User: The target is a DUF559 domain-containing protein from Alphaproteobacteria.

Target sequence: MRGPRAQPAQIERARTLRSTMTDAENRLWYHLRDRRLAGFKFVRQLPVAGYYADFACRDAMLIIEADGGQHAKQRDSVRDAALRQAGFTVLRFWNNDILGNTEGVLQTILHTLQPNE

Starting nanobody, numbered sequentially: QVQLVESGGGLVQAGGSLRLACIASGRTSSIKAMAWFRQAPGKEREFVAAIYLSDGSTYYGESVKGRFTISRDNAKNTVYLQMNRLKPEDTAVYFCAAAFVALRDVKEADYYPFWGQGTQVTVSS

Structure prediction before any mutation:
Amino acid sequence: MRGPRAQPAQIERARTLRSTMTDAENRLWYHLRDRRLAGFKFVRQLPVAGYYADFACRDAMLIIEADGGQHAKQRDSVRDAALRQAGFTVLRFWNNDILGNTEGVLQTILHTLQPNE
Amino acid sequence: QVQLVESGGGLVQAGGSLRLACIASGRTSSIKAMAWFRQAPGKEREFVAAIYLSDGSTYYGESVKGRFTISRDNAKNTVYLQMNRLKPEDTAVYFCAAAFVALRDVKEADYYPFWGQGTQVTVSS
């Protein structure tokens, strides 16, 4: 099952957002790009349900979000509900974990990609 | 890698108490949180309780709040679930789970890569 297809204007906005990624997003992208994590293809800033998902694997219907730690819980809940209604599993990691515990983050993602291993 | 083994399940009458234990082994130094989930026949898996190993912070599902207590013994890599005032609705297989990350949502099972085989709890009327 694949996620929704992006429209041309959404593709251009996604390119802009990729050029301004944080240190945590760059660290995570280094490990996800080029099918480096168990051969799964991730893309950055995928337009889904009116939001831009930080990272997405359409083949696994998985979205990964990096978080700087200061969010209204209700805003995160509305966004995550919309992404899940579009069919995605959503994992959200603290930037401090991505930078300071990269291996733990990658193991959690891998578990979701391969739930029987 | 991490192995989790639950114990302490069984049959108990309504109003009774049970104490579940989950012993972690393997690469336990990477564990940041441990949790209990449960699943009754024909129902979706439900979050029960979680504890952060760094500061001991605890979290509970609404259906068990005030009746169940999660705790830990750092020296044994063991987490306990004290279940008081048990009801027939608490009947389920109880699973221990462990996570390697600080959790944004302790209730979301997808954040827990390691799981035990489960222990049956049956509460009779």

Expert: The structures and binding effects here are computed, not measured, and may be mistaken.

User: What do V101->Y and Y112->S, both in the nanobody's CDR3, do together?

Expert: Predicted binding is much weaker, so the starting design remains the reference. There, V101 rests against target G104 and V105, and the backbone of Y112 hydrogen-bonds to target H111. Tyrosine may be too bulky at 101, but the variant cannot be placed reliably, and neither edit can be singled out.

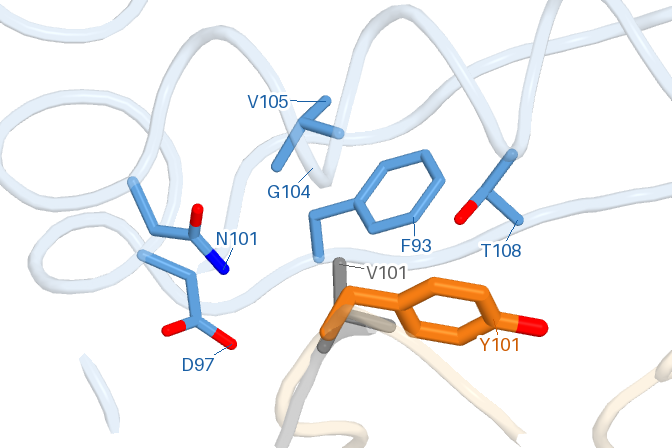
V101->Y is overlaid on the reference pose near target G104 and V105, with the old side chain gray, the new one orange and target residues blue. Throughout, dashed lines are the polar contacts of just the one model drawn; only those that persist from model to model count as bonds in the text.

User: What about F100->L in CDR3?

Expert: Predicted binding becomes much stronger, and this variant is the new reference. Leucine keeps the backbone hydrogen bond to target N101 and the contact with Q107, while also reaching G104. Glycine leaves the helix surface exposed, and a smaller, branched side chain may settle there more easily than a rigid ring.

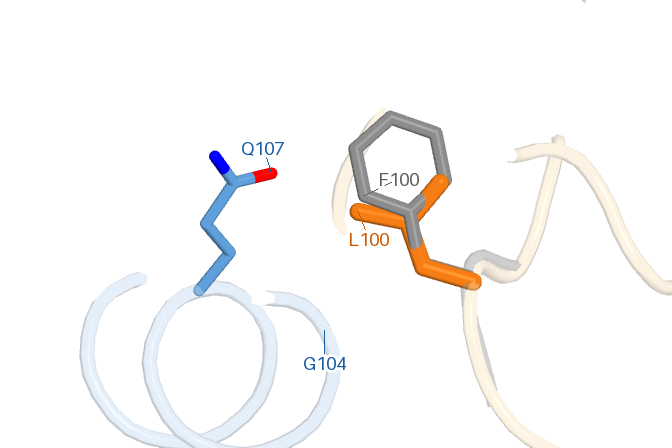
F100->L is shown beside target G104 and Q107.

User: And F114->Q, further along that loop?

Expert: Predicted binding is about the same, so F114 stays. Both side chains only graze target Q107, which may be why trading an aromatic ring for a polar amide matters little.

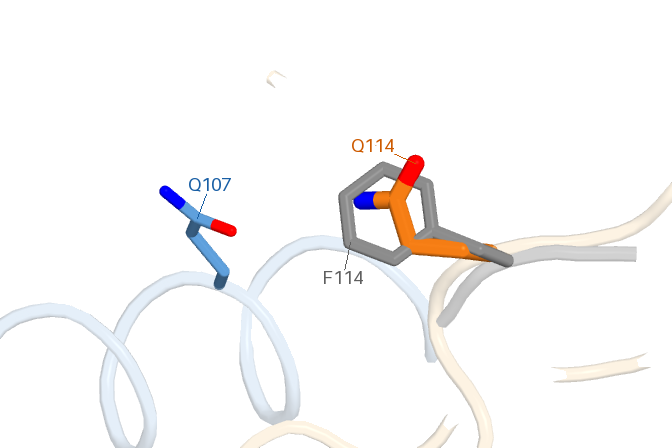
F114->Q is shown near target Q107.

User: How does P113->R fare?

Expert: It leaves predicted binding essentially unchanged and is not kept. Proline lies against target T108 and H111, whereas arginine retains only H111. Elsewhere, binder Y111 gains contact with target R92, but binder L100 loses target G104 and binder Y112 loses its hydrogen bond to target H111. These shifts do not clearly explain the even outcome.

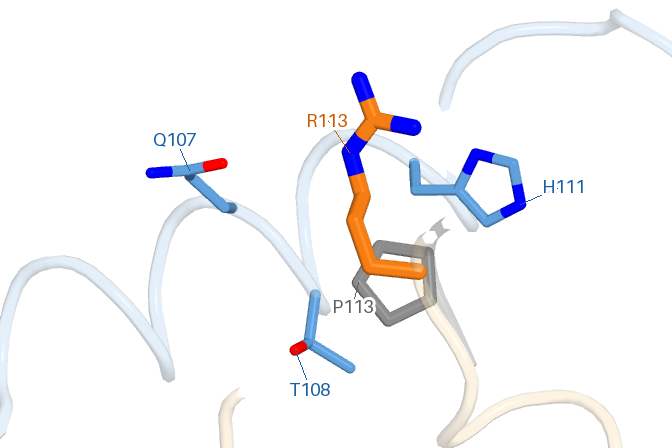
P113->R appears with target Q107, T108 and H111.

User: What happens with Y111->N?

Expert: Much weaker binding is predicted, and Y111 stays. This CDR3 tyrosine lies against target L91 and F93 and hydrogen-bonds to the backbone of R92, all on one strand. Asparagine only skims that strand, probably because it lacks the reach and nonpolar surface. The bond from binder Y112 to target H111 also disappears, and new salt bridges from binder E108 and D110 to target R84 do not compensate.

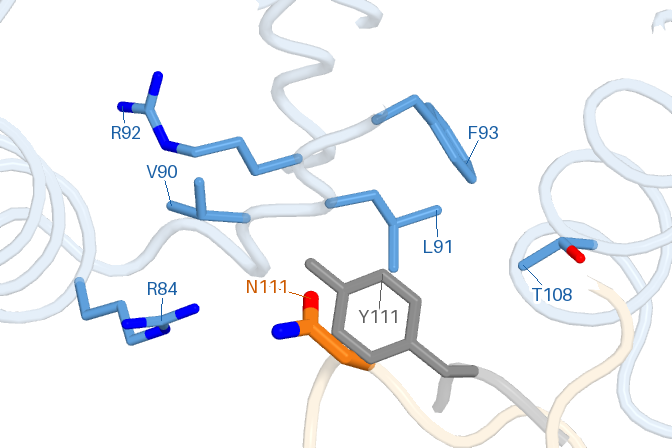
Y111->N is shown with target R84, L91, R92 and F93.

User: What about its neighbor, D110->N?

Expert: This edit strengthens predicted binding and joins the reference. The backbone hydrogen bond to target T112 persists, and asparagine also packs against that threonine. A neutral amide may sit there more comfortably than a carboxylate, which is costlier to pull away from water.

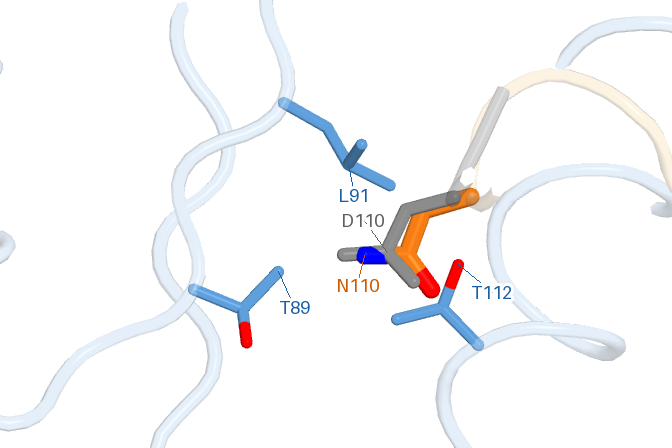
D110->N appears beside target T89, L91 and T112.

User: Suppose K32->Y in CDR1 is combined with L100->D?

Expert: Predicted binding is far weaker, and neither edit is kept. In the reference, K32 only brushes target N101, while L100 covers target G104 and Q107. Putting a charge in place of that nonpolar contact is a plausible cause, but the edits come together and the variant has no dependable pose.

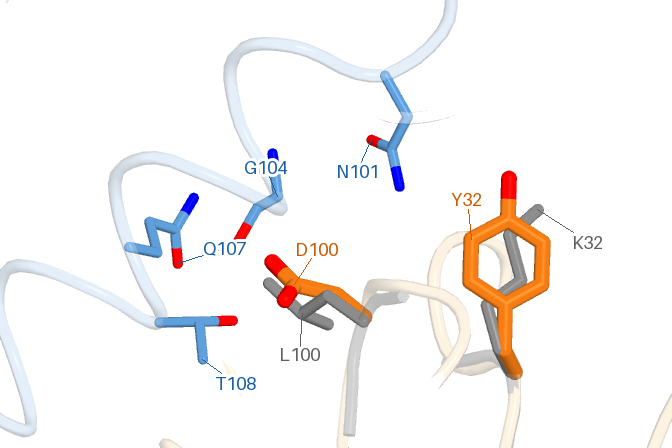
L100->D and K32->Y are overlaid on the reference pose near target N101, G104 and Q107.

User: What do L103->P and R104->Y do in CDR3?

Expert: Together they give stronger predicted binding, and both enter the reference. Arginine forms salt bridges with target D67 and D76 but sits near the positive charge of target R92. Tyrosine hydrogen-bonds to both aspartates and still lies against target R92 and W94, without that like charge.

L103 scarcely reaches target W94, and proline makes no lasting contact, though it could stiffen the loop. Binder A102 loses its backbone hydrogen bond to target D97. This variant alone cannot show which edit helps.

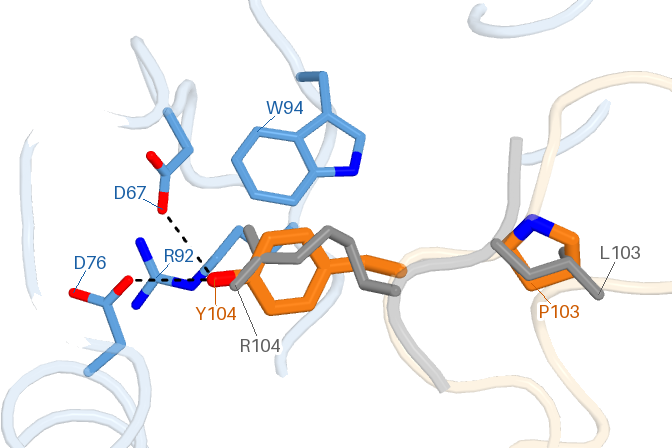
R104->Y and L103->P are shown with target D67, D76, R92 and W94.

User: How about V101->Q?

Expert: Predicted binding weakens, so valine stays. Both residues touch target G104 and V105, but glutamine trades target D97 for F93. Binder L100 and N110 lose packing, despite a new salt bridge from binder R27 to target E103 and the restored bond from binder A102 to target D97. A longer, polar side chain may unsettle the loop's fit against this helix.

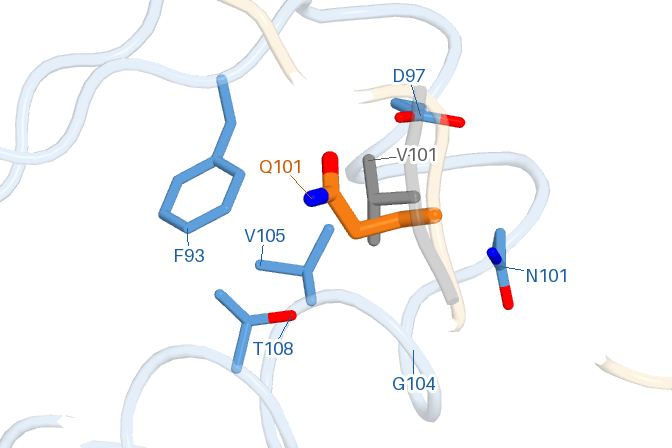
V101->Q appears among target F93, D97, G104 and V105.

User: And E108->D?

Expert: There is no appreciable change in predicted binding, and the reference stands. This CDR3 glutamate has no consistent partner, and aspartate only brushes target R84 and V90. Shortening a peripheral side chain while keeping its charge seems to matter little.

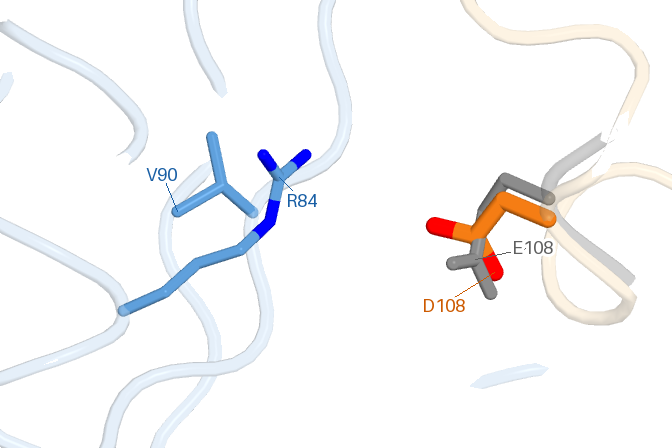
E108->D is shown near target R84 and V90.

User: What comes of pairing V101->F with Y104->F?

Expert: The pair makes predicted binding weaker and is dropped. F101 gains target F93 and T108 but loses D97 and V105. F104 still packs against target D67, R92 and W94 and adds F93, yet without a hydroxyl it loses the hydrogen bonds to D67 and D76. Either edit could be responsible.

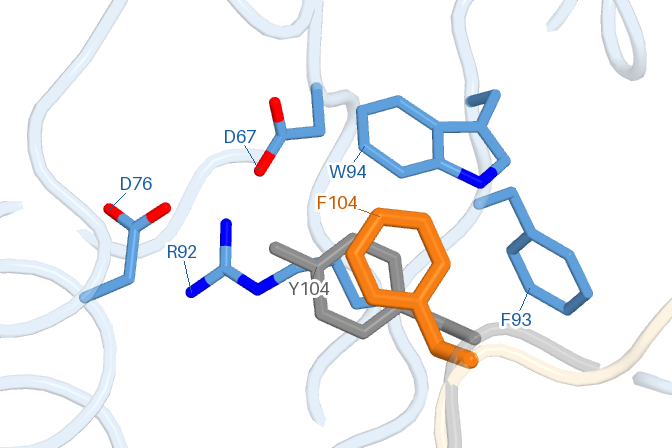
Y104->F is shown with target D67, D76, R92, F93 and W94.

User: And V101->F alone?

Expert: Predicted binding is again weaker, so V101 remains. The ring keeps valine's contacts with target D97, G104 and V105 and adds F93 and T108, so lost contacts do not explain the result. Crowding is a possibility. Since this edit is unfavorable by itself, the paired variant does not establish a cost for Y104->F.

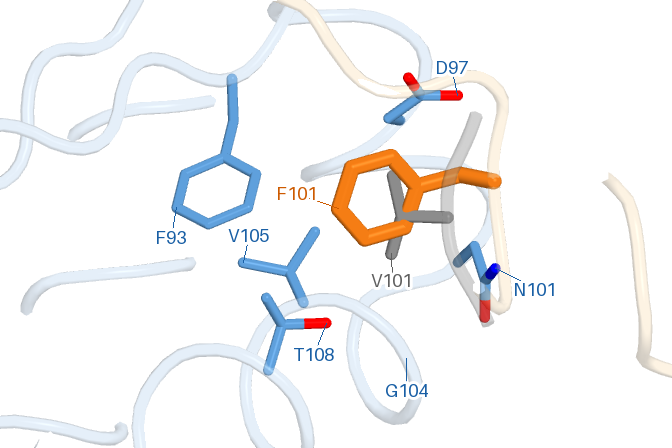
V101->F appears among target F93, D97, G104, V105 and T108.

User: What does Y111->G do?

Expert: It makes predicted binding far weaker and is discarded. Glycine gives up the packing against target L91 and F93 and the hydrogen bond to the R92 backbone, leaving only a faint touch on T108. Together with the asparagine variant, this suggests that the tyrosine side chain anchors the loop to the strand.

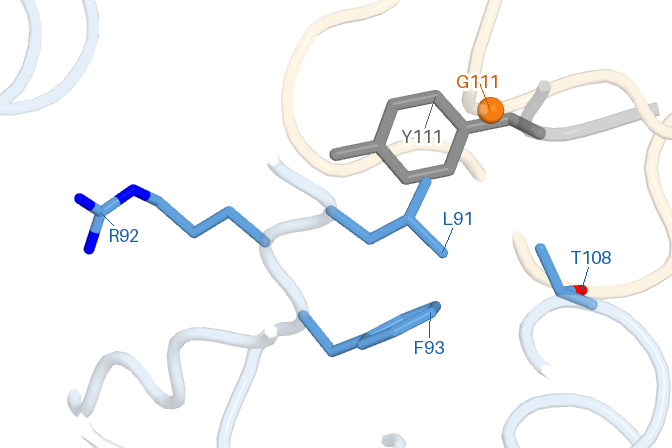
Y111->G is shown with target L91, R92, F93 and T108.

User: What if Y104->R restores the arginine?

Expert: Predicted binding holds roughly level, and the reference keeps tyrosine. Arginine replaces the hydrogen bonds to target D67 and D76 with a salt bridge to D67, and still lies against W94 and the like-charged R92. Binder R27 also pairs with target E103. Since either residue serves alongside binder P103, the earlier gain may owe more to L103->P, perhaps through loop shape.

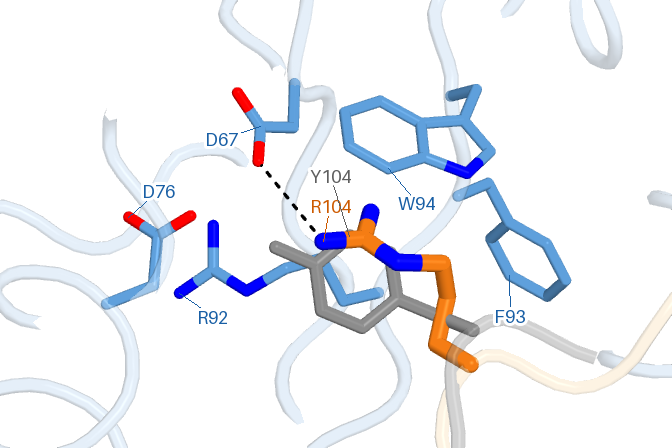
Y104->R appears with target D67, D76, R92 and W94.

User: How does A109->N in CDR3 compare?

Expert: Predicted binding is similar, so alanine stays. Either residue makes only glancing contact with target H111. The salt bridge between binder R27 and target E103 appears here too, without evident benefit.

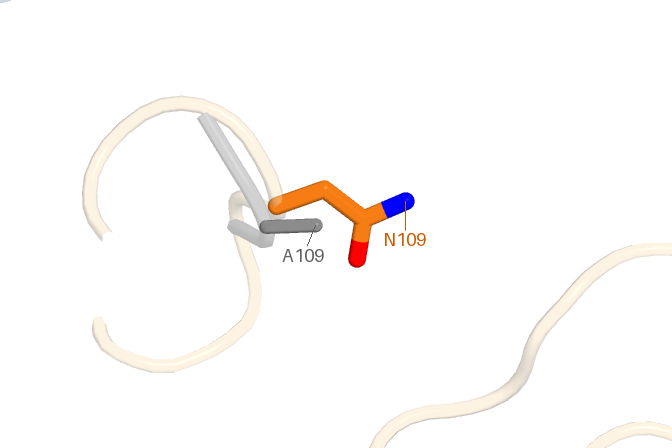
A109->N is shown with no target residue close enough to draw.

User: And P113->V?

Expert: Predicted binding hardly moves, and proline is retained. Valine keeps the contact with target H111 and adds T108, while binder L100 loses target G104. The gain and loss may offset each other.

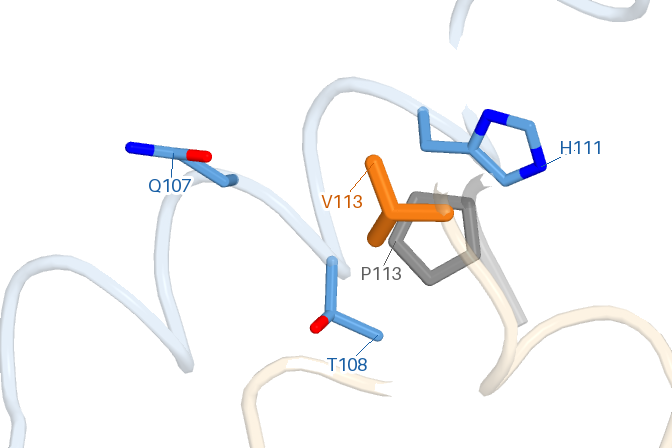
P113->V is shown beside target Q107, T108 and H111.

User: Which design is best overall?

Expert: It is the reference carrying F100->L, L103->P, R104->Y and D110->N. Its predicted binding is much stronger than the starting nanobody's, and its interface is modelled with confidence.

Final sequence: QVQLVESGGGLVQAGGSLRLACIASGRTSSIKAMAWFRQAPGKEREFVAAIYLSDGSTYYGESVKGRFTISRDNAKNTVYLQMNRLKPEDTAVYFCAAALVAPYDVKEANYYPFWGQGTQVTVSS

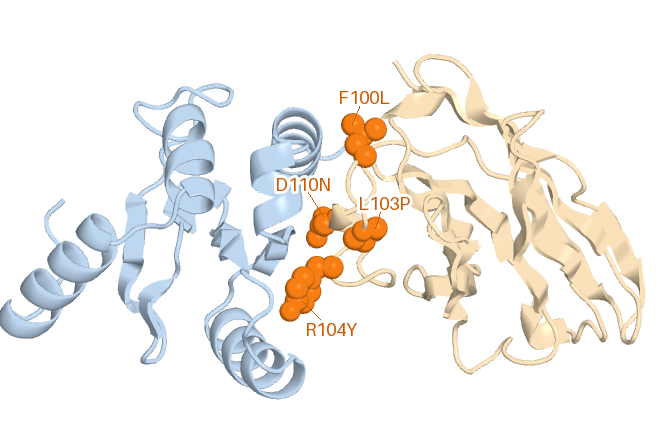
The whole final complex shows the target in pale blue, the binder in pale orange and the side chains that differ from the start as orange spheres.

User: What does this target want from a binder?

Expert: The predictions favor a CDR3 that spans the target's L91 to W94 strand and the helix bearing G104 to T112. Against the strand, they favor tyrosine at binder position 111, offering both a ring and a hydrogen bond. Binder position 104 accepts tyrosine or arginine, each able to engage target D67 while lying against R92 and W94. Proline at 103 appears to help indirectly.

Along the helix, the favored binder residues are leucine at 100, compact valine at 101 and neutral asparagine at 110, with Y112 and P113 meeting target H111. Binder positions 108, 109, 113 and 114 tolerate the edits tried, without gain. The predictions argue against shrinking Y111, against larger side chains at 101 and, less certainly, against a negative charge at 100.